# Reading a minibinder interface through its mutants

The target is an alpha fucosidase A-like C-terminal domain-containing protein from Actinomycetes.

Target sequence: MGGPAAALEMILYSRPGVIELLPALPRAWAAKGSVRGIGARGGFEVDLSWRDGKAYAATVRSVGGTATELRAGDFRKRLTLKAGQTVTVRIP

Starting binder sequence: SREYYERRRPEFEAAEARLTAERAEDPEEARRLRRGLRSMREAKARGVRLYVNGRPTPFGPEGDPEAQVRAAFEWYDSDPEFREAFLRAAQ

Structure prediction before any mutation:
């Protein structure tokens, strides 16, 4: 059972140390889309964009978190952020 | 933003209650629908915005409280993936 953020878990899943993009993106939504301001556990806020079922860009902003691993399919990237820092990641 | 949703909270709660009562067939369904609507409102108050296929979802721009609740039910009725997400949020 999920809390208030459970509705968005099709687009972003998180736990301390991990942010996974588009873990369950519905096929009906796959052509294109974006989300802004979605909270991620570990102290982060994320914007992301997708096309053809794949994330192509994400912006991760620390709201207290300092480290996490960003995942999108087989892509993985370790992020280390200072408090308040924003990092934009292009996903091949 | 957060201030907008706090200032208009009575209007949102009134619209949520009325429009849910018009559609729900029993008290348990009414409570579930109300929880989902509140969950969406709280996410929007935190700044969450979701766009799909070039159009805003009910996690979209700020607007008239009643219009926003009606849009949520329109998506609930017409988009199975949104309906599933909505019901998950209502738990």
């Amino acid at each position: 059972m999920g809390g208030p953020a459970a509705a968005l878990e099709m687009i972003l899943y998180s736990r301390p140390g991990v942010i996974e993009l588009l873990p369950a993106l519905p096929r009906a939504w796959a052509a294109k889309g974006s989300v802004r301001g979605i909270g991620a556990r570990g102290g982060f806020e994320v914007d992301l964009s997708w096309r053809d079922g794949k994330a192509y860009a994400a912006t991760v902003r620390s709201v207290g978190g300092t480290a996490t691993e960003l995942r999108a399919g087989d892509f993985r990237k370790r992020l280390t952020l200072k408090a308040g820092q924003t990092v934009t990641v292009r996903i091949p | 933003s957060r201030e907008y949703y706090e200032r208009r909270r009575p209007e949102f709660e009134a619209a949520e209650a009325r429009l849910t009562a018009e559609r729900a067939e029993d008290p348990e369904e009414a409570r579930r629908l109300r929880r989902g609507l509140r969950s969406m409102r709280e996410a929007k108050a935190r700044g969450v915005r979701l766009y799909v296929n070039g159009r805003p979802t009910p996690f979209g721009p700020e607007g008239d409280p009643e219009a926003q609740v009606r849009a949520a039910f329109e998506w609930y009725d017409s988009d199975p993936e949104f309906r599933e997400a909505f019901l998950r949020a209502a738990q």

All structures and binding outcomes here are computational predictions, and none has been measured.

## The binder's strand and its neighbours

The first mutant combines E42M, G47A and L50V. In the starting binder, our incumbent, Glu42 has no stable target contact and Gly47 grazes target Arg36 and Gly37. Leu50, on the binder's first strand, rests against target Trp29, Val35 and Trp50. If these mutations were made, binding would probably be severely compromised, so the incumbent stays. No reliable bound structure emerges. Valine may be too short to fill leucine's place, though either accompanying mutation could contribute.

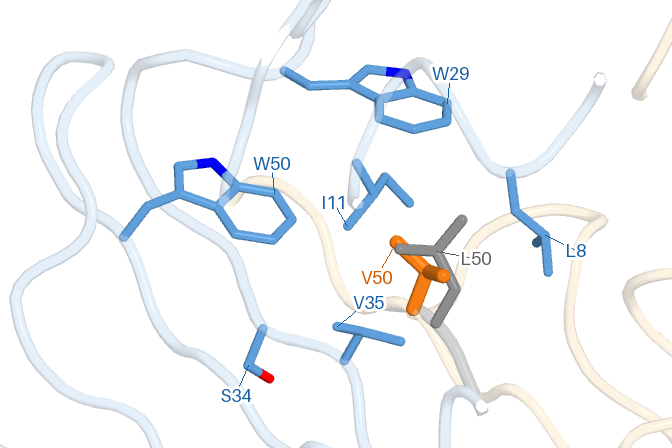
L50V is shown with the old side chain in gray, the new one in orange, and target residues including Trp29, Val35 and Trp50 in blue. Dashes in these pictures mark polar contacts in a single prediction; the description keeps to bonds found in a majority of the models.

Next come S39M, R49W and A89Y. The binder's helical residues Ser39 and Ala89 touch target Pro4 and Ala7 respectively, while its Arg49 shares a backbone hydrogen bond with target Arg36. With these installed, the design is expected to prove a far inferior binder and is set aside. Its position on the target is uncertain. Two small contact residues have become bulky, so crowding is a plausible cause.

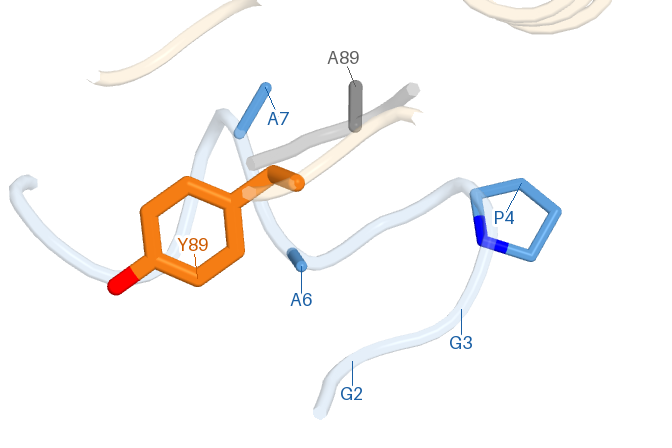
A89Y is laid onto the incumbent's pose, near target Pro4, Ala6 and Ala7.

V48D, L50F and F82L alter binder Leu50, with its three nonpolar partners, and two lighter contacts. Binder Val48 skims target Leu8 and the stretch from Val35 to Ile38, and binder Phe82 brushes target Trp29. With these introduced, predicted affinity falls steeply and the mutant is dropped. No convincing complex forms in the model. Aspartate may be costly to strip of water here, and phenylalanine may fit poorly in leucine's space.

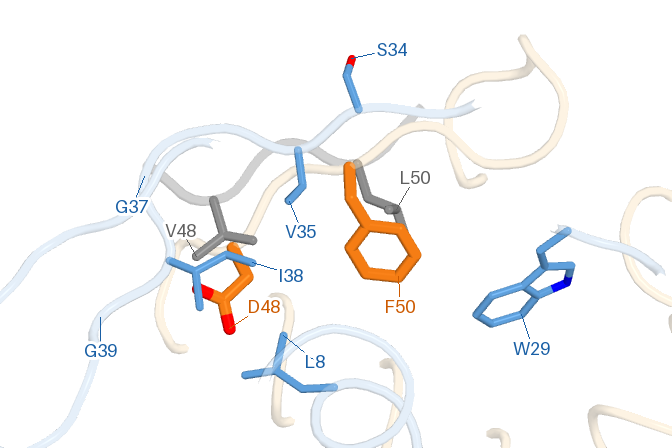
L50F and V48D appear with target Leu8, Trp29, Val35 and Ile38.

R49K, L50S and F82S change the binder residue paired with target Arg36 and two that meet target Trp29. For binding, the combination is predicted to be strongly detrimental, and the incumbent stands. The new contacts cannot be assigned. Lysine preserves arginine's charge, so suspicion falls more naturally on the serines, which give up much hydrophobic surface.

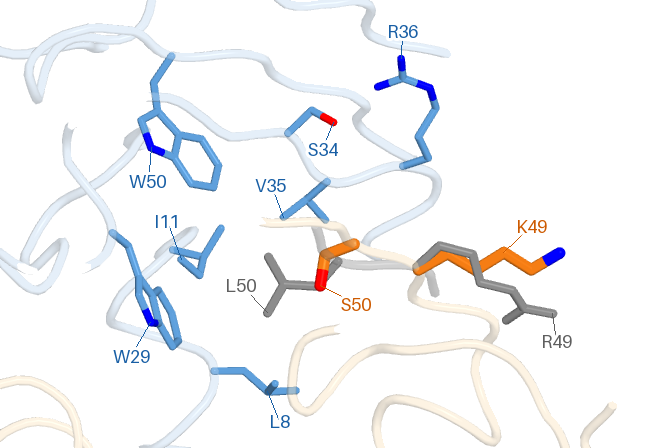
L50S and R49K are drawn beside target Trp29, Val35, Arg36 and Trp50.

G47S and R49M both lie by target Arg36, which binder Gly47 touches lightly and binder Arg49 holds through the backbone. Were they made, binding would probably be greatly weakened, so neither is kept. The model finds no dependable placement. Methionine can make the same backbone bond as arginine, so that contact does not explain the result. The loop may need glycine's conformational freedom, or arginine's charge may matter.

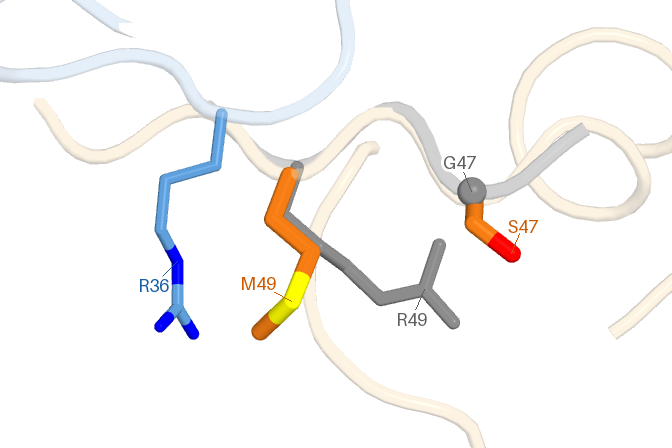
R49M and G47S are shown with target Arg36.

Another mutant carries G47M, N53L and E81Q. Binder Gly47 lies by target Arg36 and Gly37, and binder Glu81 leans on target Pro26 and Trp29. Just past the strand, binder Asn53 hydrogen-bonds to the backbones of target Ala28 and Lys32. With these in place, the design is predicted to be a much poorer binder and is discarded. Its bound arrangement is unresolved. Leucine's side chain cannot form hydrogen bonds, so losing the link to target Ala28 is one candidate explanation.

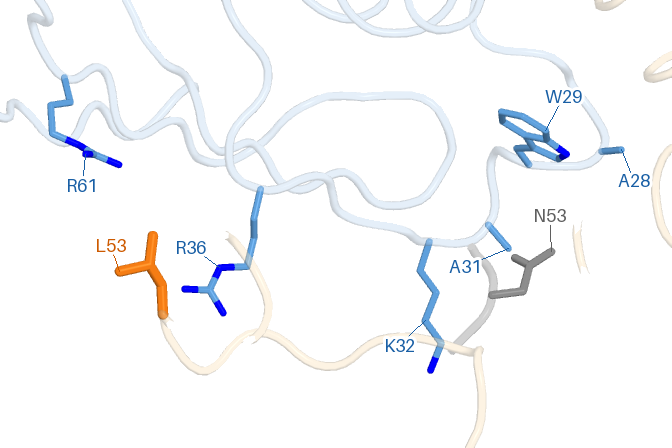
N53L is superimposed on the incumbent's pose, near target Ala28, Trp29 and Lys32.

R49Y, L50Y and E81R revisit the binder's backbone link to target Arg36, its leucine against target Val35 and both tryptophans, and its glutamate beside target Pro26. Once they are introduced, computed affinity drops sharply, leaving the incumbent in place. No trustworthy complex is available to inspect. Tyrosine at position 50 would bring both extra bulk and a hydroxyl into nonpolar surroundings, which may account for part of the loss.

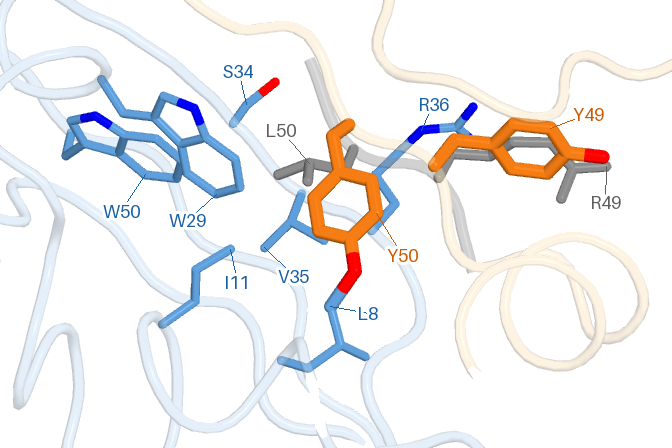
L50Y and R49Y appear among target Trp29, Val35, Arg36 and Trp50.

## Around target Trp29

E42A and V52M pair a binder helix position that has no lasting target contact with a strand valine lying against target Trp29. For binding, the pair is predicted to be detrimental and is not adopted. Binder Ala42 stays out of contact and Met52 still meets the tryptophan, but the neighbours adjust. Target Trp29 loses its packing with binder Leu50 and its hydrogen bond with binder Asp79, which now touches target Ala28. Binder Glu81 also leaves target Pro26. The longer methionine probably keeps its own contact at the expense of those around it.

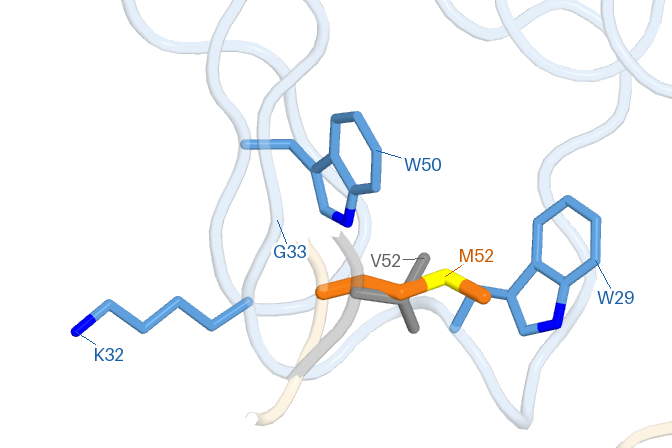
V52M is shown with target Trp29, Lys32, Gly33 and Trp50.

F59R, F82S and A85N replace binder residues that respectively rest on target Leu8, graze target Trp29 and sit against target Ala7. If they were made, binding would probably be compromised, so the incumbent remains. The binder shifts on the target, and its Arg59 has no stable partner. Binder Ser82 only skims target Pro26, Ala28 and Trp29, while binder Asn85 meets target Met10 and hydrogen-bonds to the backbone of target Ala24. Binder Glu81 gains a salt bridge with target Arg27, but binder Asp79 loses its bond to target Trp29. The new polar contacts apparently fail to repay what is lost.

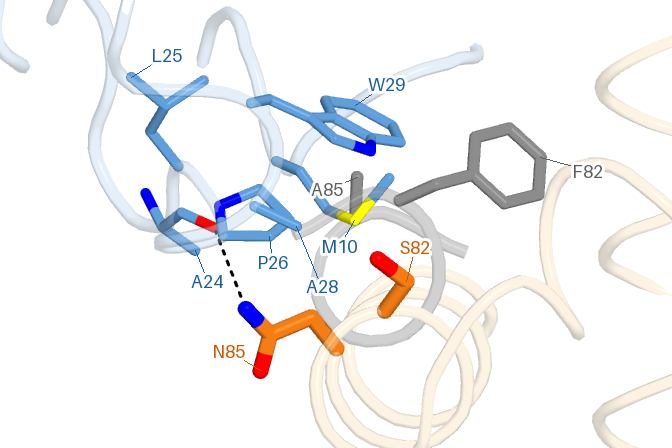
A85N and F82S are shown near target Met10, Ala24 and Trp29, with the old binder laid onto the new pose.

S39D, E81R and F82L affect the binder's serine on target Pro4, its glutamate on target Pro26 and Trp29, and its phenylalanine at the edge of that tryptophan. With these introduced, predicted affinity holds roughly steady, and the incumbent is retained. Binder Asp39 touches target Gly2 and Pro4, and binder Leu82 settles against target Trp29, while binder Arg81 merely brushes target Arg27. Binder Asp79 loses its hydrogen bond, and binder Ala85 leaves target Ala7. Gains and losses seem to cancel. The result also shows that E81R and F82L can be tolerated, which points to their companions as the likelier trouble in earlier mutants.

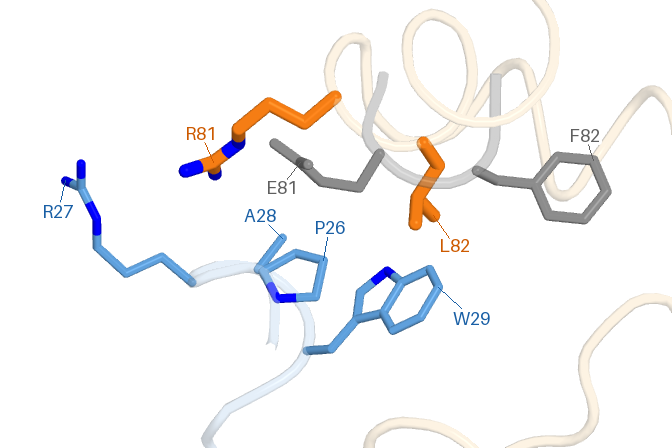
E81R and F82L are drawn with target Pro26, Arg27, Ala28 and Trp29.

## Along the paired strands

R49N, L50F and N53Q span the binder's strand, from the backbone bond with target Arg36, through the leucine's nonpolar contacts, to the bonds with target Ala28 and Lys32. For binding, this set is computed to be highly detrimental, and it is rejected. The mutant cannot be placed with confidence. Asparagine tends to suit strands poorly, phenylalanine adds bulk, and glutamine moves an amide outward, so any of the three could upset the pairing.

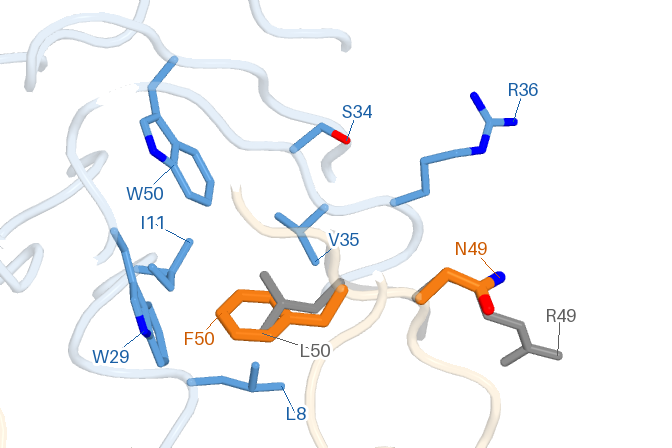
L50F and R49N appear beside target Trp29, Val35, Arg36 and Trp50.

Y51K and V52K change adjacent strand residues. Binder Tyr51 pairs its backbone with target Ser34, and binder Val52 contacts target Trp29. With both lysines installed, the design is expected to be a far weaker binder and goes no further. No clear binding mode is found. Neighbouring side chains on a strand point to opposite faces, so these mutations could disturb both sides, removing an aromatic ring from one and putting charge into nonpolar packing on the other.

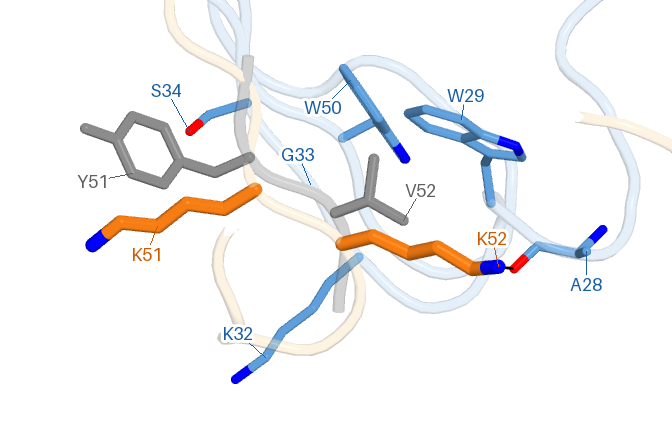
V52K and Y51K are shown with target Trp29, Lys32, Ser34 and Trp50.

E42S and L50K involve binder Glu42, which has no regular partner, and Leu50, which meets target Trp29, Val35 and Trp50. With these introduced, modelled affinity plunges, and the incumbent holds. There is no credible bound structure to read. Lysine has a long hydrocarbon stem, but burying its charged tip among these residues would probably be expensive.

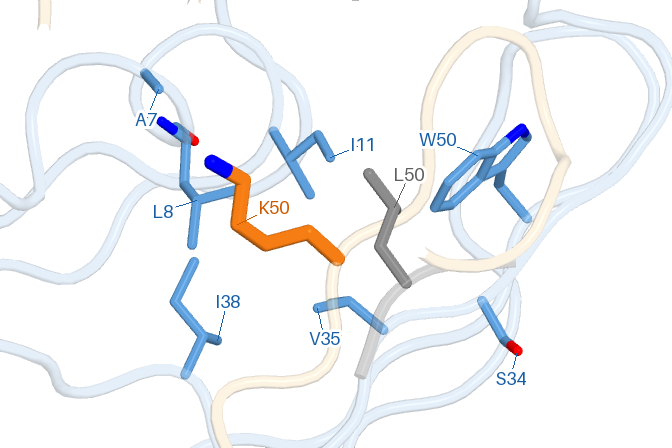
L50K is overlaid on the incumbent's pose, among target Leu8, Ile11, Val35 and Trp50.

## The binder's helices and the loop at position 59

R23H and E81D sit on the binder's first and fourth helices. Its Arg23 has no consistent target contact, whereas its Glu81 lies against target Pro26 and Trp29. For binding, the pair is predicted to be beneficial, and this mutant becomes the incumbent, carrying both mutations forward. Binder His23 remains out of contact, Asp81 keeps the same partners, and Leu50 loses its packing against target Trp29. These contacts do not explain the gain. The shorter acid may fit more comfortably, but an indirect effect of the histidine cannot be excluded.

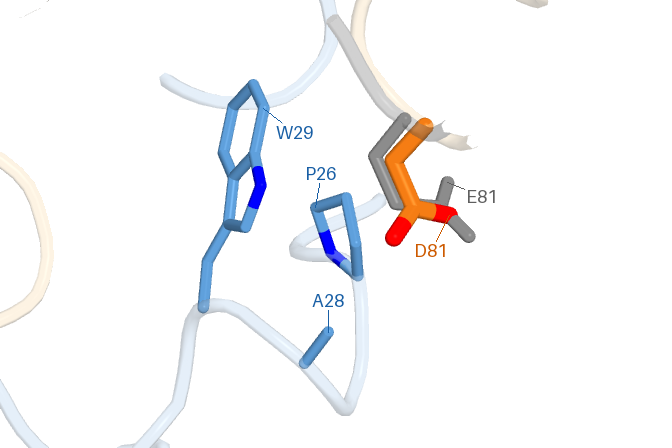
E81D is drawn next to target Pro26, Ala28 and Trp29.

M40K, F59I and A85G are made in this new incumbent. Here binder Met40 touches target Pro4, binder Phe59 covers target Pro4 and Leu8, and binder Ala85 meets target Ala7 and Met10. If these were made, binding would probably be badly impaired, so none is retained. The prediction settles on no reliable complex. All three alter nonpolar contacts with the target's N-terminal helix, and glycine may also loosen the binder's own helix.

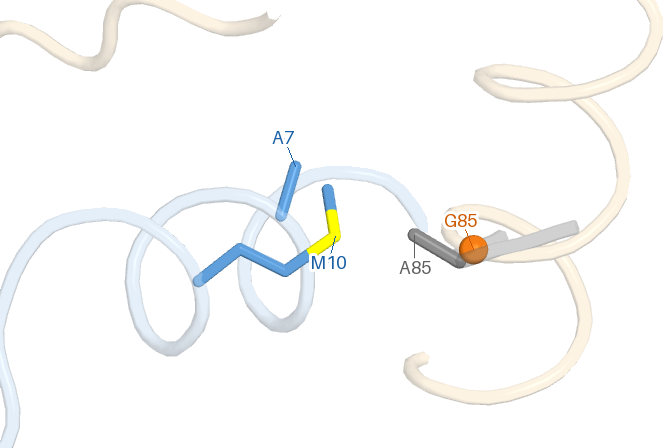
A85G is placed onto the incumbent's pose, beside target Ala7 and Met10.

S39A, F59Y and Q91R follow. In the incumbent, Ser39 hydrogen-bonds to the backbone of target Gly2, binder Phe59 lies on target Pro4 and Leu8, and the binder's terminal Gln91 has no settled contact. With these installed, the design is predicted to prove a far superior binder, and it becomes the incumbent with all three. Binder Tyr59 retains target Leu8, while binder Ala39 and Arg91 make no lasting contact. Elsewhere, binder Ala43 gains target Pro4 and binder Leu50 regains target Trp29, although binder Val48 and Ala89 lose their packing against target Leu8 and Ala6 respectively. The interface may have settled into a better fit, but no single mutation can take the credit.

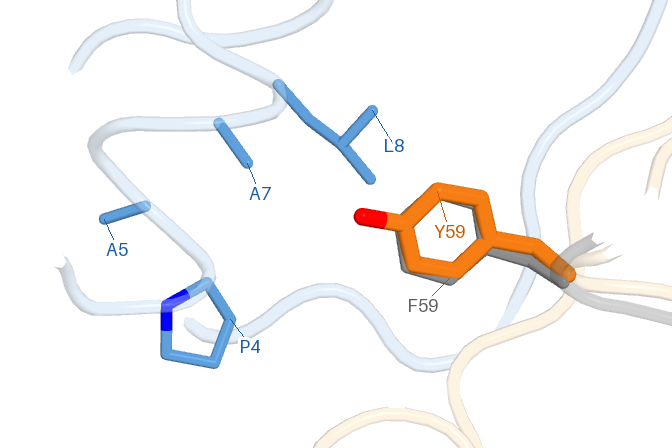
F59Y appears with target Pro4, Ala5, Ala7 and Leu8.

## The strand against the target's tryptophans

R46Q, V52F and D79E replace the binder's arginine on target Pro4, its valine now touching target Trp29 and Trp50, and its aspartate hydrogen-bonded to target Trp29. With these introduced, expected affinity falls a long way, and the incumbent is unchanged. The new contacts are too uncertain to describe. Phenylalanine may overfill the valine's space, as methionine seemed to, and the longer glutamate may misalign the hydrogen bond.

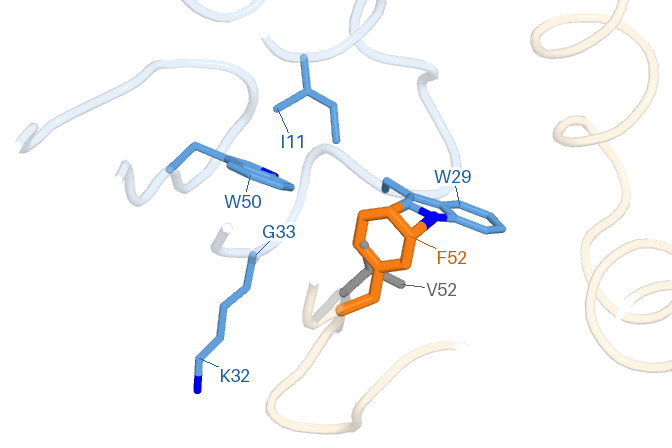
V52F is shown near target Ile11, Trp29 and Trp50.

L50V, R88I and R91M combine a strand mutation with two near the binder's C terminus. Binder Leu50 contacts target Trp29 and Val35, binder Arg88 skims target Ala6, Ala7 and Glu9, and binder Arg91 has no fixed partner. For binding, the trio is predicted to be strongly detrimental and is not kept. Binder Val50 holds target Val35 but no longer reaches Trp29. Binder Ile88 grazes only target Ala6, and binder Met91 stays unengaged. The lost tryptophan contact is a likely cause, though removing two charges may also matter.

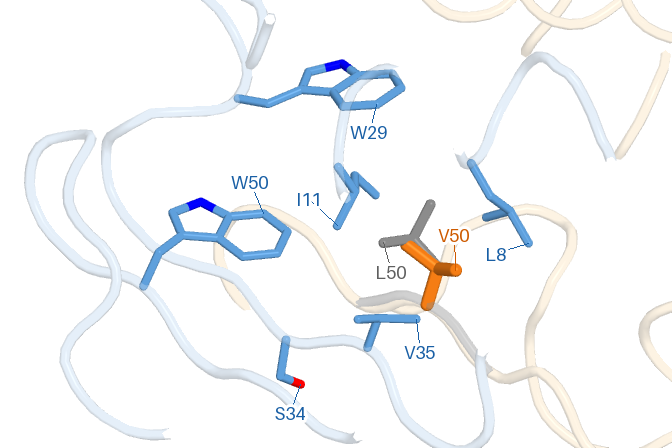
L50V is drawn among target Leu8, Trp29, Val35 and Trp50.

## The interface as a whole

The best design carries R23H, S39A, F59Y, E81D and Q91R. Its interface is confidently modelled, and it is predicted to bind far better than the starting design.

Final binder sequence: SREYYERRRPEFEAAEARLTAEHAEDPEEARRLRRGLRAMREAKARGVRLYVNGRPTPYGPEGDPEAQVRAAFEWYDSDPDFREAFLRAAR

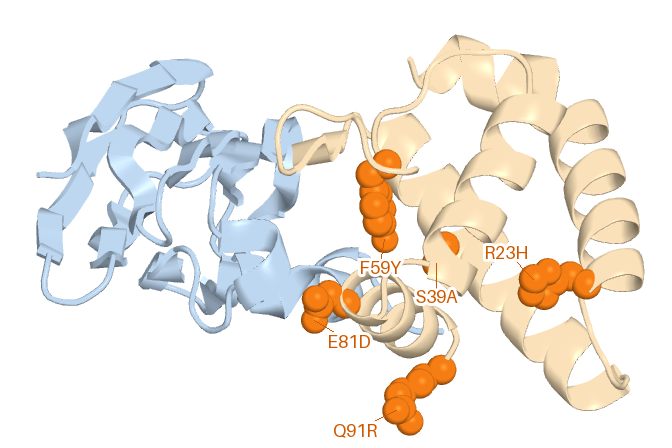
The whole final complex shows the target in pale blue, the binder in pale orange, and side chains that differ from the start as orange spheres.

The predictions favor a binder strand whose positions 49 and 51 pair through the backbone with target Arg36 and Ser34, followed by an asparagine at 53 that bonds to target Ala28 and Lys32. They also favor closely fitted aliphatic side chains, leucine at 50 and valine at 52, against target Trp29, Val35 and Trp50. Every mutant that changes any of binder positions 49 to 53 fares worse, although no mutation is tested alone.

Around that core, the favored binder has short acidic residues by target Trp29, with its Asp79 accepting a hydrogen bond and its Asp81 also resting on target Pro26. An aromatic ring at binder position 59 covers target Leu8, binder Ala43 and Arg46 meet target Pro4, and binder positions 39, 47 and 85 stay small. The predictions argue against shrinking, enlarging or charging position 50, putting bulk or charge at 52, and trading nonpolar packing on the target's N-terminal helix for new polar contacts.